The target was subunit F of a V-type ATP synthase from Acholeplasmataceae, possibly a single domain of it; in the rotary ATPases, this subunit belongs to the central stalk. The binder was a nanobody of 121 residues. Structures and outcomes alike were computed: each change in binding given here is a model's expectation, and none was observed in an experiment. Numbering is sequential along each chain shown.

Target sequence: MKKHDLVAIGHNENVYVFNAIGIESLIASKEELINIINEKVELGAKIFFISQKFSEEVNEIRKTFDSSYPILLMLAMDEDELSVGVKDLAQNVEKATGIKLF

Starting nanobody: EVQLVESGGGLVQAGGFLRLSCELRGSTIGLYGFAWFRQAPGKEREFVAGMGFKTYYAEFVKGRFTISRDNAKSTVYLQMSSLKPEDTAIYFCARAKYVPGDDFSDNVDYWGRGTQVTVSS

The starting design was modelled against two helices of the target and the loop that follows the second. From CDR1, binder Leu31 packed against target Ile34, Ile37, Ile61 and Phe65, and its backbone hydrogen-bonded to Asn38. Binder Tyr32 lay against target Asn38 and hydrogen-bonded to Glu42, as did binder Ser27. From CDR2, Phe53 covered target Ile34, Glu60, Ile61, Thr64 and Phe65. From CDR3, Arg95 formed a salt bridge with target Glu42, while Tyr98 rested on Ile34 and made a backbone hydrogen bond to Asn35. Framework Arg69 added a contact with target Phe65. This design was the first baseline.

The variant Y32D plus K97Y gave a large loss of predicted affinity, and the baseline was kept. Tyr32 in CDR1 had contacted target Asn38 and Glu42; Lys97 in CDR3 had made only slight contact with Asn35 and Glu39. The model could not place the variant reliably, so its new contacts are unknown. An aspartate facing Glu42 would probably have met like charge, although the two substitutions were not separated.

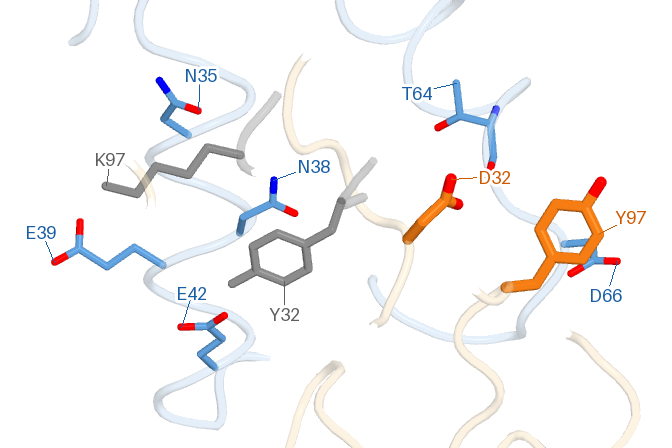
Close-up of Y32D and K97Y, with the old side chains in gray, the new ones in orange and the target's residues, including Asn35, Asn38, Glu39 and Glu42, in blue. Dashes in these pictures mark polar contacts in a single prediction; only those that persist from model to model count as bonds in the text.

In the F53L plus R95L variant, recognition of the target was predicted to be far poorer, and the baseline stood. Phe53 had filled the CDR2 contact with target Ile34, Ile61 and Phe65, and Arg95 had paired with Glu42. No dependable placement was obtained. Leucine carries no charge, so the salt bridge could not have survived, which may account for much of the loss.

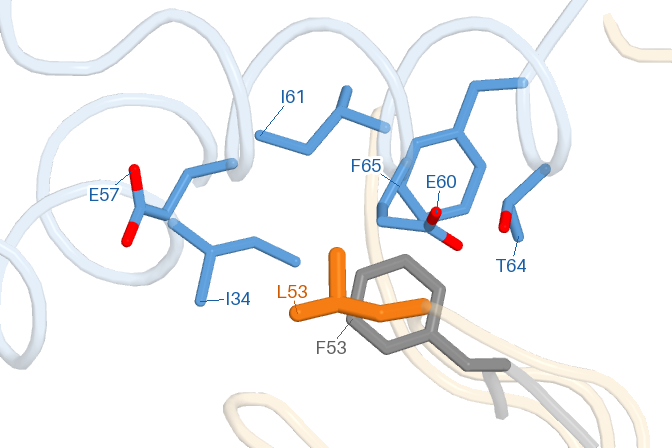
Close-up of F53L, with target Ile34, Glu57, Glu60, Ile61, Thr64 and Phe65 drawn.

Once G52D and F53L were introduced together, the nanobody became a tighter binder by prediction, and this pair was carried forward as the new baseline. Leu53 kept every target neighbor of Phe53: Ile34, Glu60, Ile61, Thr64 and Phe65. Asp52, beside it in CDR2, touched Thr64 and Phe65 only slightly, as Gly52 had. The listed contacts therefore do not explain the gain, nor do they show which substitution brought it.

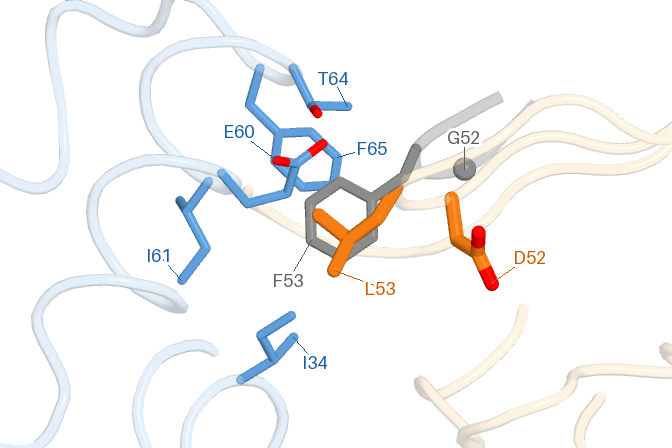
Close-up of F53L and G52D, with target Ile34, Glu60, Ile61, Thr64 and Phe65 drawn.

Carrying L53S and K97E, the complex was predicted to be far less stable than the baseline, which was retained. Leu53 had packed on the target's Ile34, Ile61 and Phe65, and Lys97 had grazed Asn35. The variant's contacts could not be modelled with confidence. Serine is small and polar, so it probably left the hydrophobic patch poorly covered; the share due to the charge reversal at position 97 is unresolved.

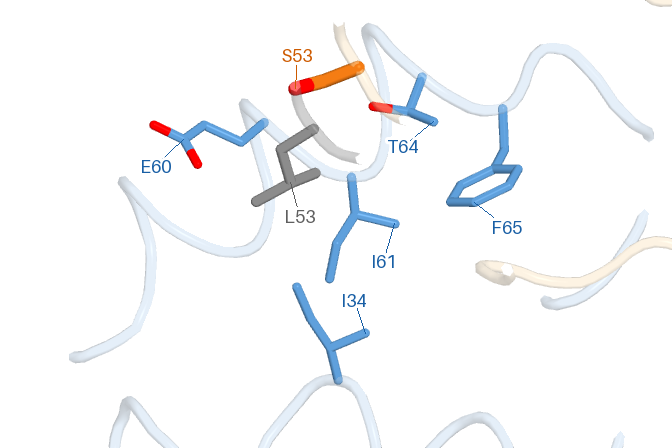
Close-up of L53S, with target Ile34, Glu60, Ile61, Thr64 and Phe65 drawn.

L31F was scored as a single substitution. The predicted verdict was neutral, and the baseline was left unchanged. In CDR1, Leu31 had packed on target Ile37, Ile61 and Phe65. Phe31 held these contacts and the backbone hydrogen bond to Asn38, and it also reached Pro70 and Leu72. The larger aromatic ring evidently suited this hydrophobic surface, but the added contacts brought no clear predicted benefit.

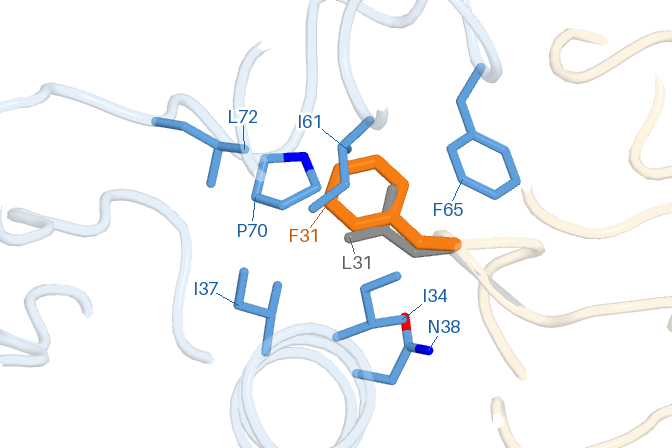
Close-up of L31F, with target Ile34, Ile37, Asn38, Ile61, Phe65, Pro70 and Leu72 drawn.

Edited by D52T, the nanobody was predicted to bind the target less strongly, and the baseline kept its aspartate. Asp52 had made slight contact with target Thr64 and Phe65, whereas Thr52 made no lasting contact with the target. As the only change, this substitution indicated that aspartate was preferable to threonine here. The lost contact was small, however, and may not be the whole reason.

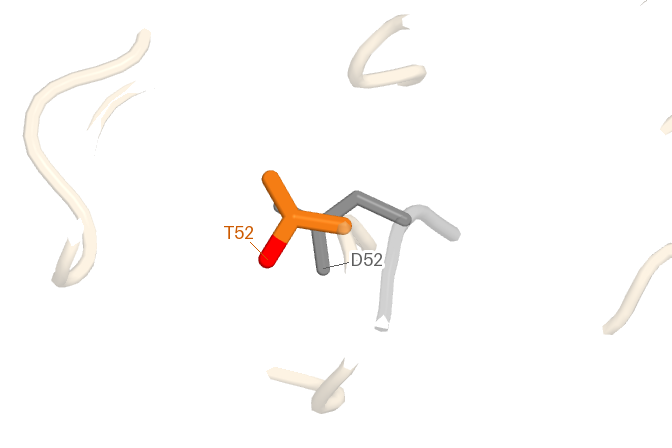
Close-up of D52T, with no target residue close enough to be drawn.

The variant S27F plus D52W showed a large loss of predicted affinity and was not adopted. In CDR1, Ser27 had hydrogen-bonded to target Glu42; in CDR2, Asp52 had lightly touched Thr64 and Phe65. Neither new side chain could be positioned with confidence. Phenylalanine cannot make a side-chain hydrogen bond, and tryptophan is much bulkier than aspartate, so either substitution could have contributed.

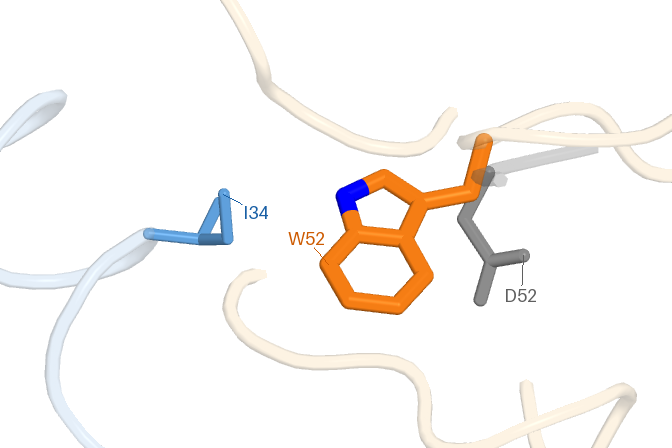
Close-up of D52W, with target Ile34 drawn.

In the G101S plus D109L variant, recognition of the target was predicted to be much poorer, and the baseline remained in place. Both positions lie in CDR3, and neither Gly101 nor Asp109 had a steady contact with the target. The variant had no trustworthy placement. The contacts therefore offer no explanation; an effect on the shape of the CDR3 loop is possible but was not shown.

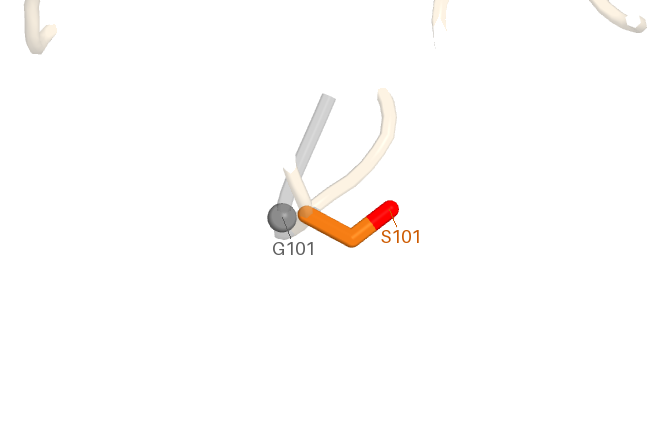
Close-up of G101S, with no target residue close enough to be drawn.

Once T28S and L53F were introduced, the nanobody became a weaker binder by prediction, and neither substitution was kept. Ser28 retained the slight CDR1 contact of Thr28 with target Val41. Phe53 touched the same five residues as Leu53: Ile34, Glu60, Ile61, Thr64 and Phe65. The contact pattern was thus unchanged and does not account for the decline, which cannot be assigned to either substitution.

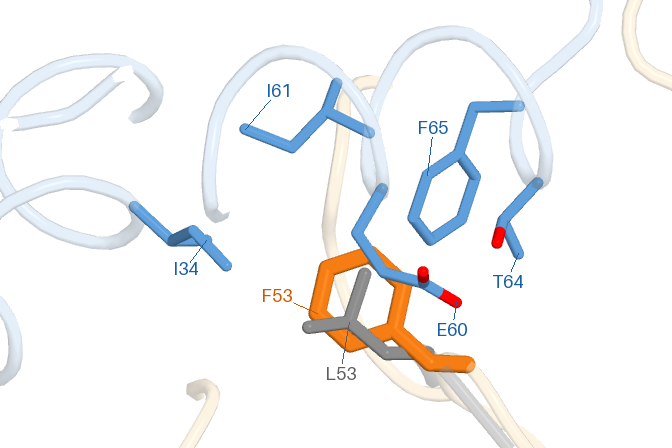
Close-up of L53F, with target Ile34, Glu60, Ile61, Thr64 and Phe65 drawn.

Carrying L31H and L53E, the complex was predicted to be far less stable than the baseline, which was kept. Both leucines had packed on target Ile61 and Phe65, with Leu31 also on Ile37 and Leu53 also on Ile34 and Glu60. The modelled pose was not reliable. Two hydrophobic side chains had been exchanged for polar ones on a largely hydrophobic surface, a probable cause of the loss.

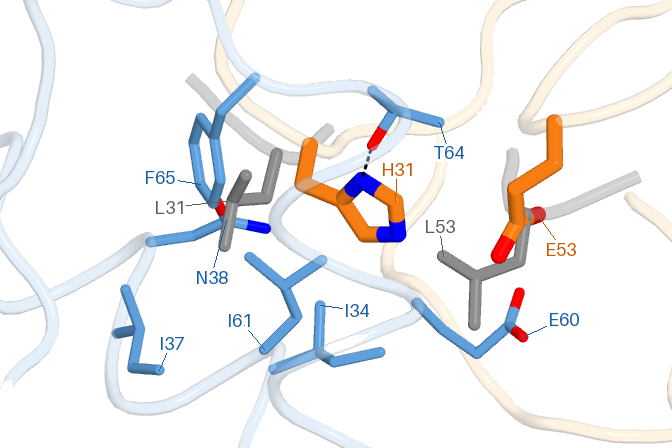
Close-up of L31H and L53E, with target Ile34, Ile37, Asn38, Glu60, Ile61, Thr64 and Phe65 drawn.

L53F and Y98V were scored together. The predicted verdict was a large loss, and the baseline did not change. Leu53 had covered the patch around target Ile61 and Phe65; Tyr98 in CDR3 had packed on Ile34, with a backbone hydrogen bond to Asn35. No confident contacts emerged for the variant. Valine is smaller than tyrosine and lacks its ring, so it probably covered Ile34 less well, though the pair leaves this unproven.

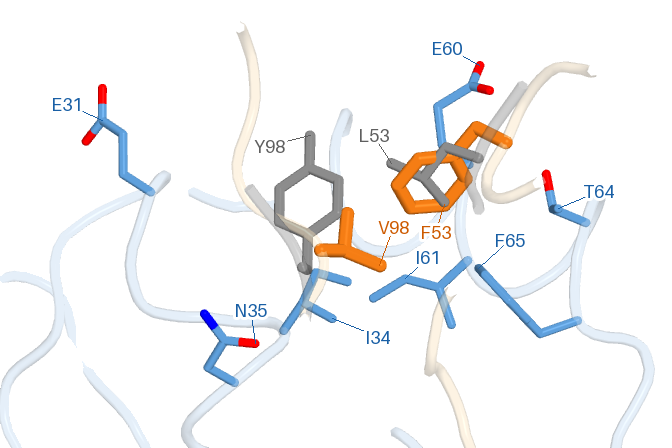
Close-up of L53F and Y98V, with target Glu31, Ile34, Asn35, Glu60, Ile61, Thr64 and Phe65 drawn.

Edited by D52S and Y98M, the nanobody was predicted to bind the target far less strongly, and the baseline was retained. Asp52 had made its slight contact with target Thr64 and Phe65, and Tyr98 had packed on Ile34. The model gave no firm position for either replacement. Methionine is hydrophobic but not aromatic, which suggests that greasiness alone may not replace Tyr98; the contribution of D52S remains open.

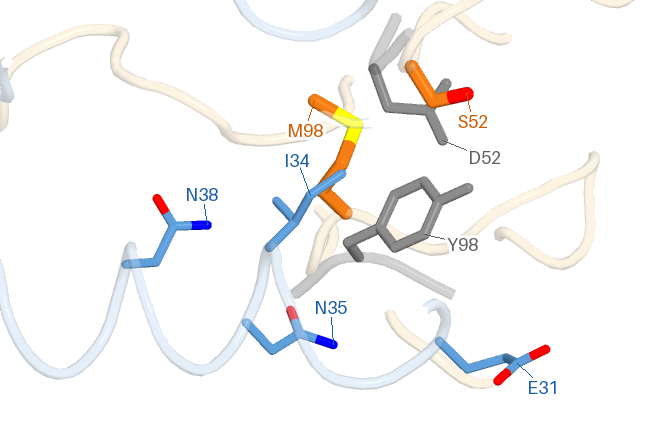
Close-up of Y98M and D52S, with target Glu31, Ile34, Asn35 and Asn38 drawn.

The variant Y32F gave a gain in predicted affinity and became the new baseline. Tyr32 had packed on target Asn38 and hydrogen-bonded to Glu42. Phe32 gave up that hydrogen bond but packed on both residues, while neighboring Leu31 gained contact with Pro70. Since this was a single substitution, the gain belongs to it; the ring's packing apparently mattered more than the hydroxyl group.

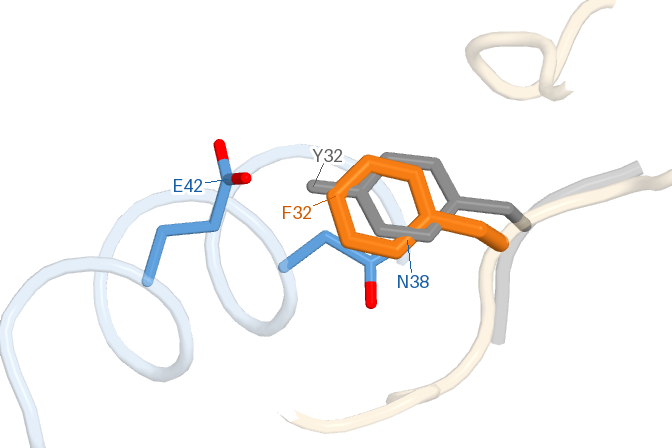
Close-up of Y32F, with target Asn38 and Glu42 drawn.

In the G30T plus L53I variant, recognition of the target was predicted to be far poorer, and the baseline was kept. Gly30 in CDR1 had lightly touched target Asn38, Val41, Phe65 and Pro70. Leu53 had packed on Ile34, Glu60, Ile61 and Phe65, with a backbone hydrogen bond to Thr64. The variant could not be placed dependably. Threonine is bulkier than glycine and may have crowded this close approach, but isoleucine's part was not isolated.

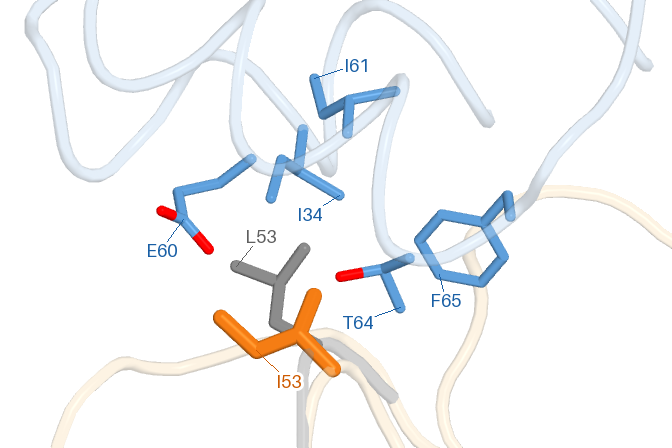
Close-up of L53I, with target Ile34, Glu60, Ile61, Thr64 and Phe65 drawn.

Once R95Y was introduced, the nanobody became a much weaker binder by prediction, and Arg95 was retained. This CDR3 arginine had formed a salt bridge with target Glu42. No reliable contacts were obtained for Tyr95. Tyrosine is uncharged at neutral pH and cannot replace the salt bridge, the likeliest reason for a large loss from a single substitution.

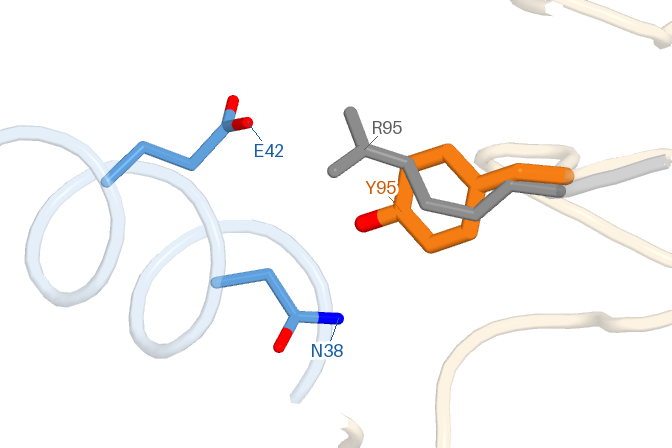
Close-up of R95Y, with the variant laid onto the earlier design's pose and target Asn38 and Glu42 drawn.

Carrying F32Y and Y98S, the complex was predicted to be far less stable than the baseline, which was left as it was. Phe32 had packed on target Asn38 and Glu42, and Tyr98 on Ile34. The new contacts could not be determined. F32Y only reversed the earlier, more modest gain, so much of the loss probably came from Y98S, in which a small polar side chain replaced a large aromatic one.

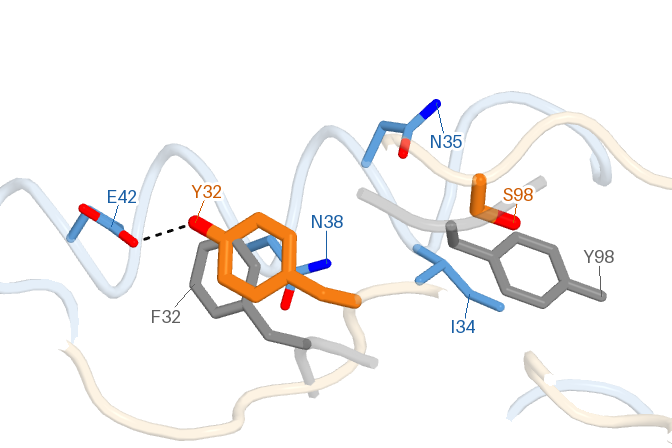
Close-up of F32Y and Y98S, with target Ile34, Asn35, Asn38 and Glu42 drawn.

T28S and L31F were scored together. The predicted verdict was a gain, and both were carried forward. Phe31 kept the contacts of Leu31 with target Ile34, Ile37, Ile61, Phe65 and Pro70, retained the backbone hydrogen bond to Asn38, and added Leu72. Ser28 touched Val41 more lightly than Thr28 had. The added aromatic contact may have helped, but L31F alone had been neutral in an earlier baseline, so the gain cannot be credited to one substitution.

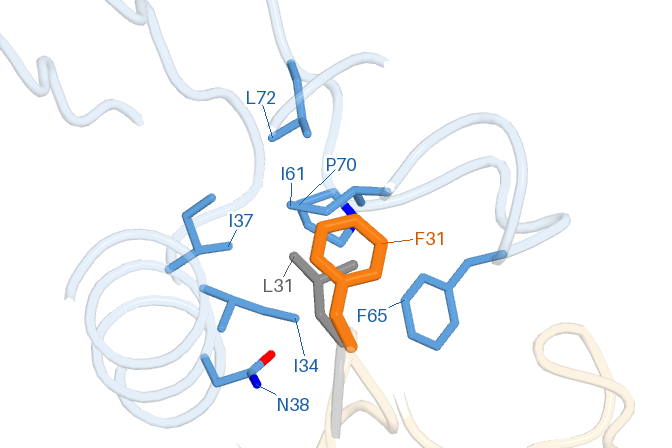
Close-up of L31F, with target Ile34, Ile37, Asn38, Ile61, Phe65, Pro70 and Leu72 drawn.

This last variant was the best design overall. It carried T28S, L31F, Y32F, G52D and F53L, and was predicted to bind far better than the starting nanobody, with moderate confidence in the modelled interface.

Final nanobody: EVQLVESGGGLVQAGGFLRLSCELRGSSIGFFGFAWFRQAPGKEREFVAGMDLKTYYAEFVKGRFTISRDNAKSTVYLQMSSLKPEDTAIYFCARAKYVPGDDFSDNVDYWGRGTQVTVSS

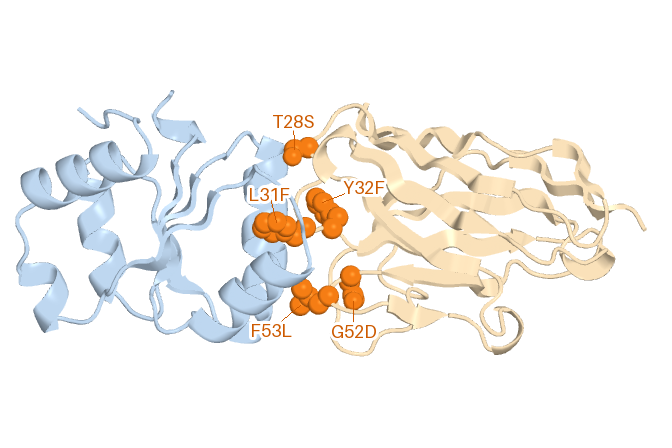
The whole final complex, with the target in pale blue, the binder in pale orange and the side chains that differ from the start as orange spheres.

Taken together, the predictions favored a binder that covers the target's hydrophobic patch (Ile34, Ile37, Ile61, Phe65, Pro70 and Leu72) and places a positive charge at Glu42. Position 31 called for a large hydrophobic side chain, either leucine or phenylalanine; histidine failed, though alongside L53E. At position 32, phenylalanine was preferred to tyrosine, and aspartate did badly in a pair. Leucine served best at position 53. Phenylalanine was tolerated there in the starting design, whereas serine, glutamate and isoleucine appeared only in pairs that lost heavily. Arginine at position 95 had the clearest support, since R95Y alone was severely damaging. Tyrosine at position 98 also seemed important, although valine, methionine and serine were each tested with a second substitution. Aspartate at position 52 was better than threonine, for reasons the contacts barely show. The predictions advise against losing the charge at position 95, placing polar or acidic groups on the hydrophobic patch, and assuming that CDR3 residues without target contacts, such as Gly101 and Asp109, can be changed freely.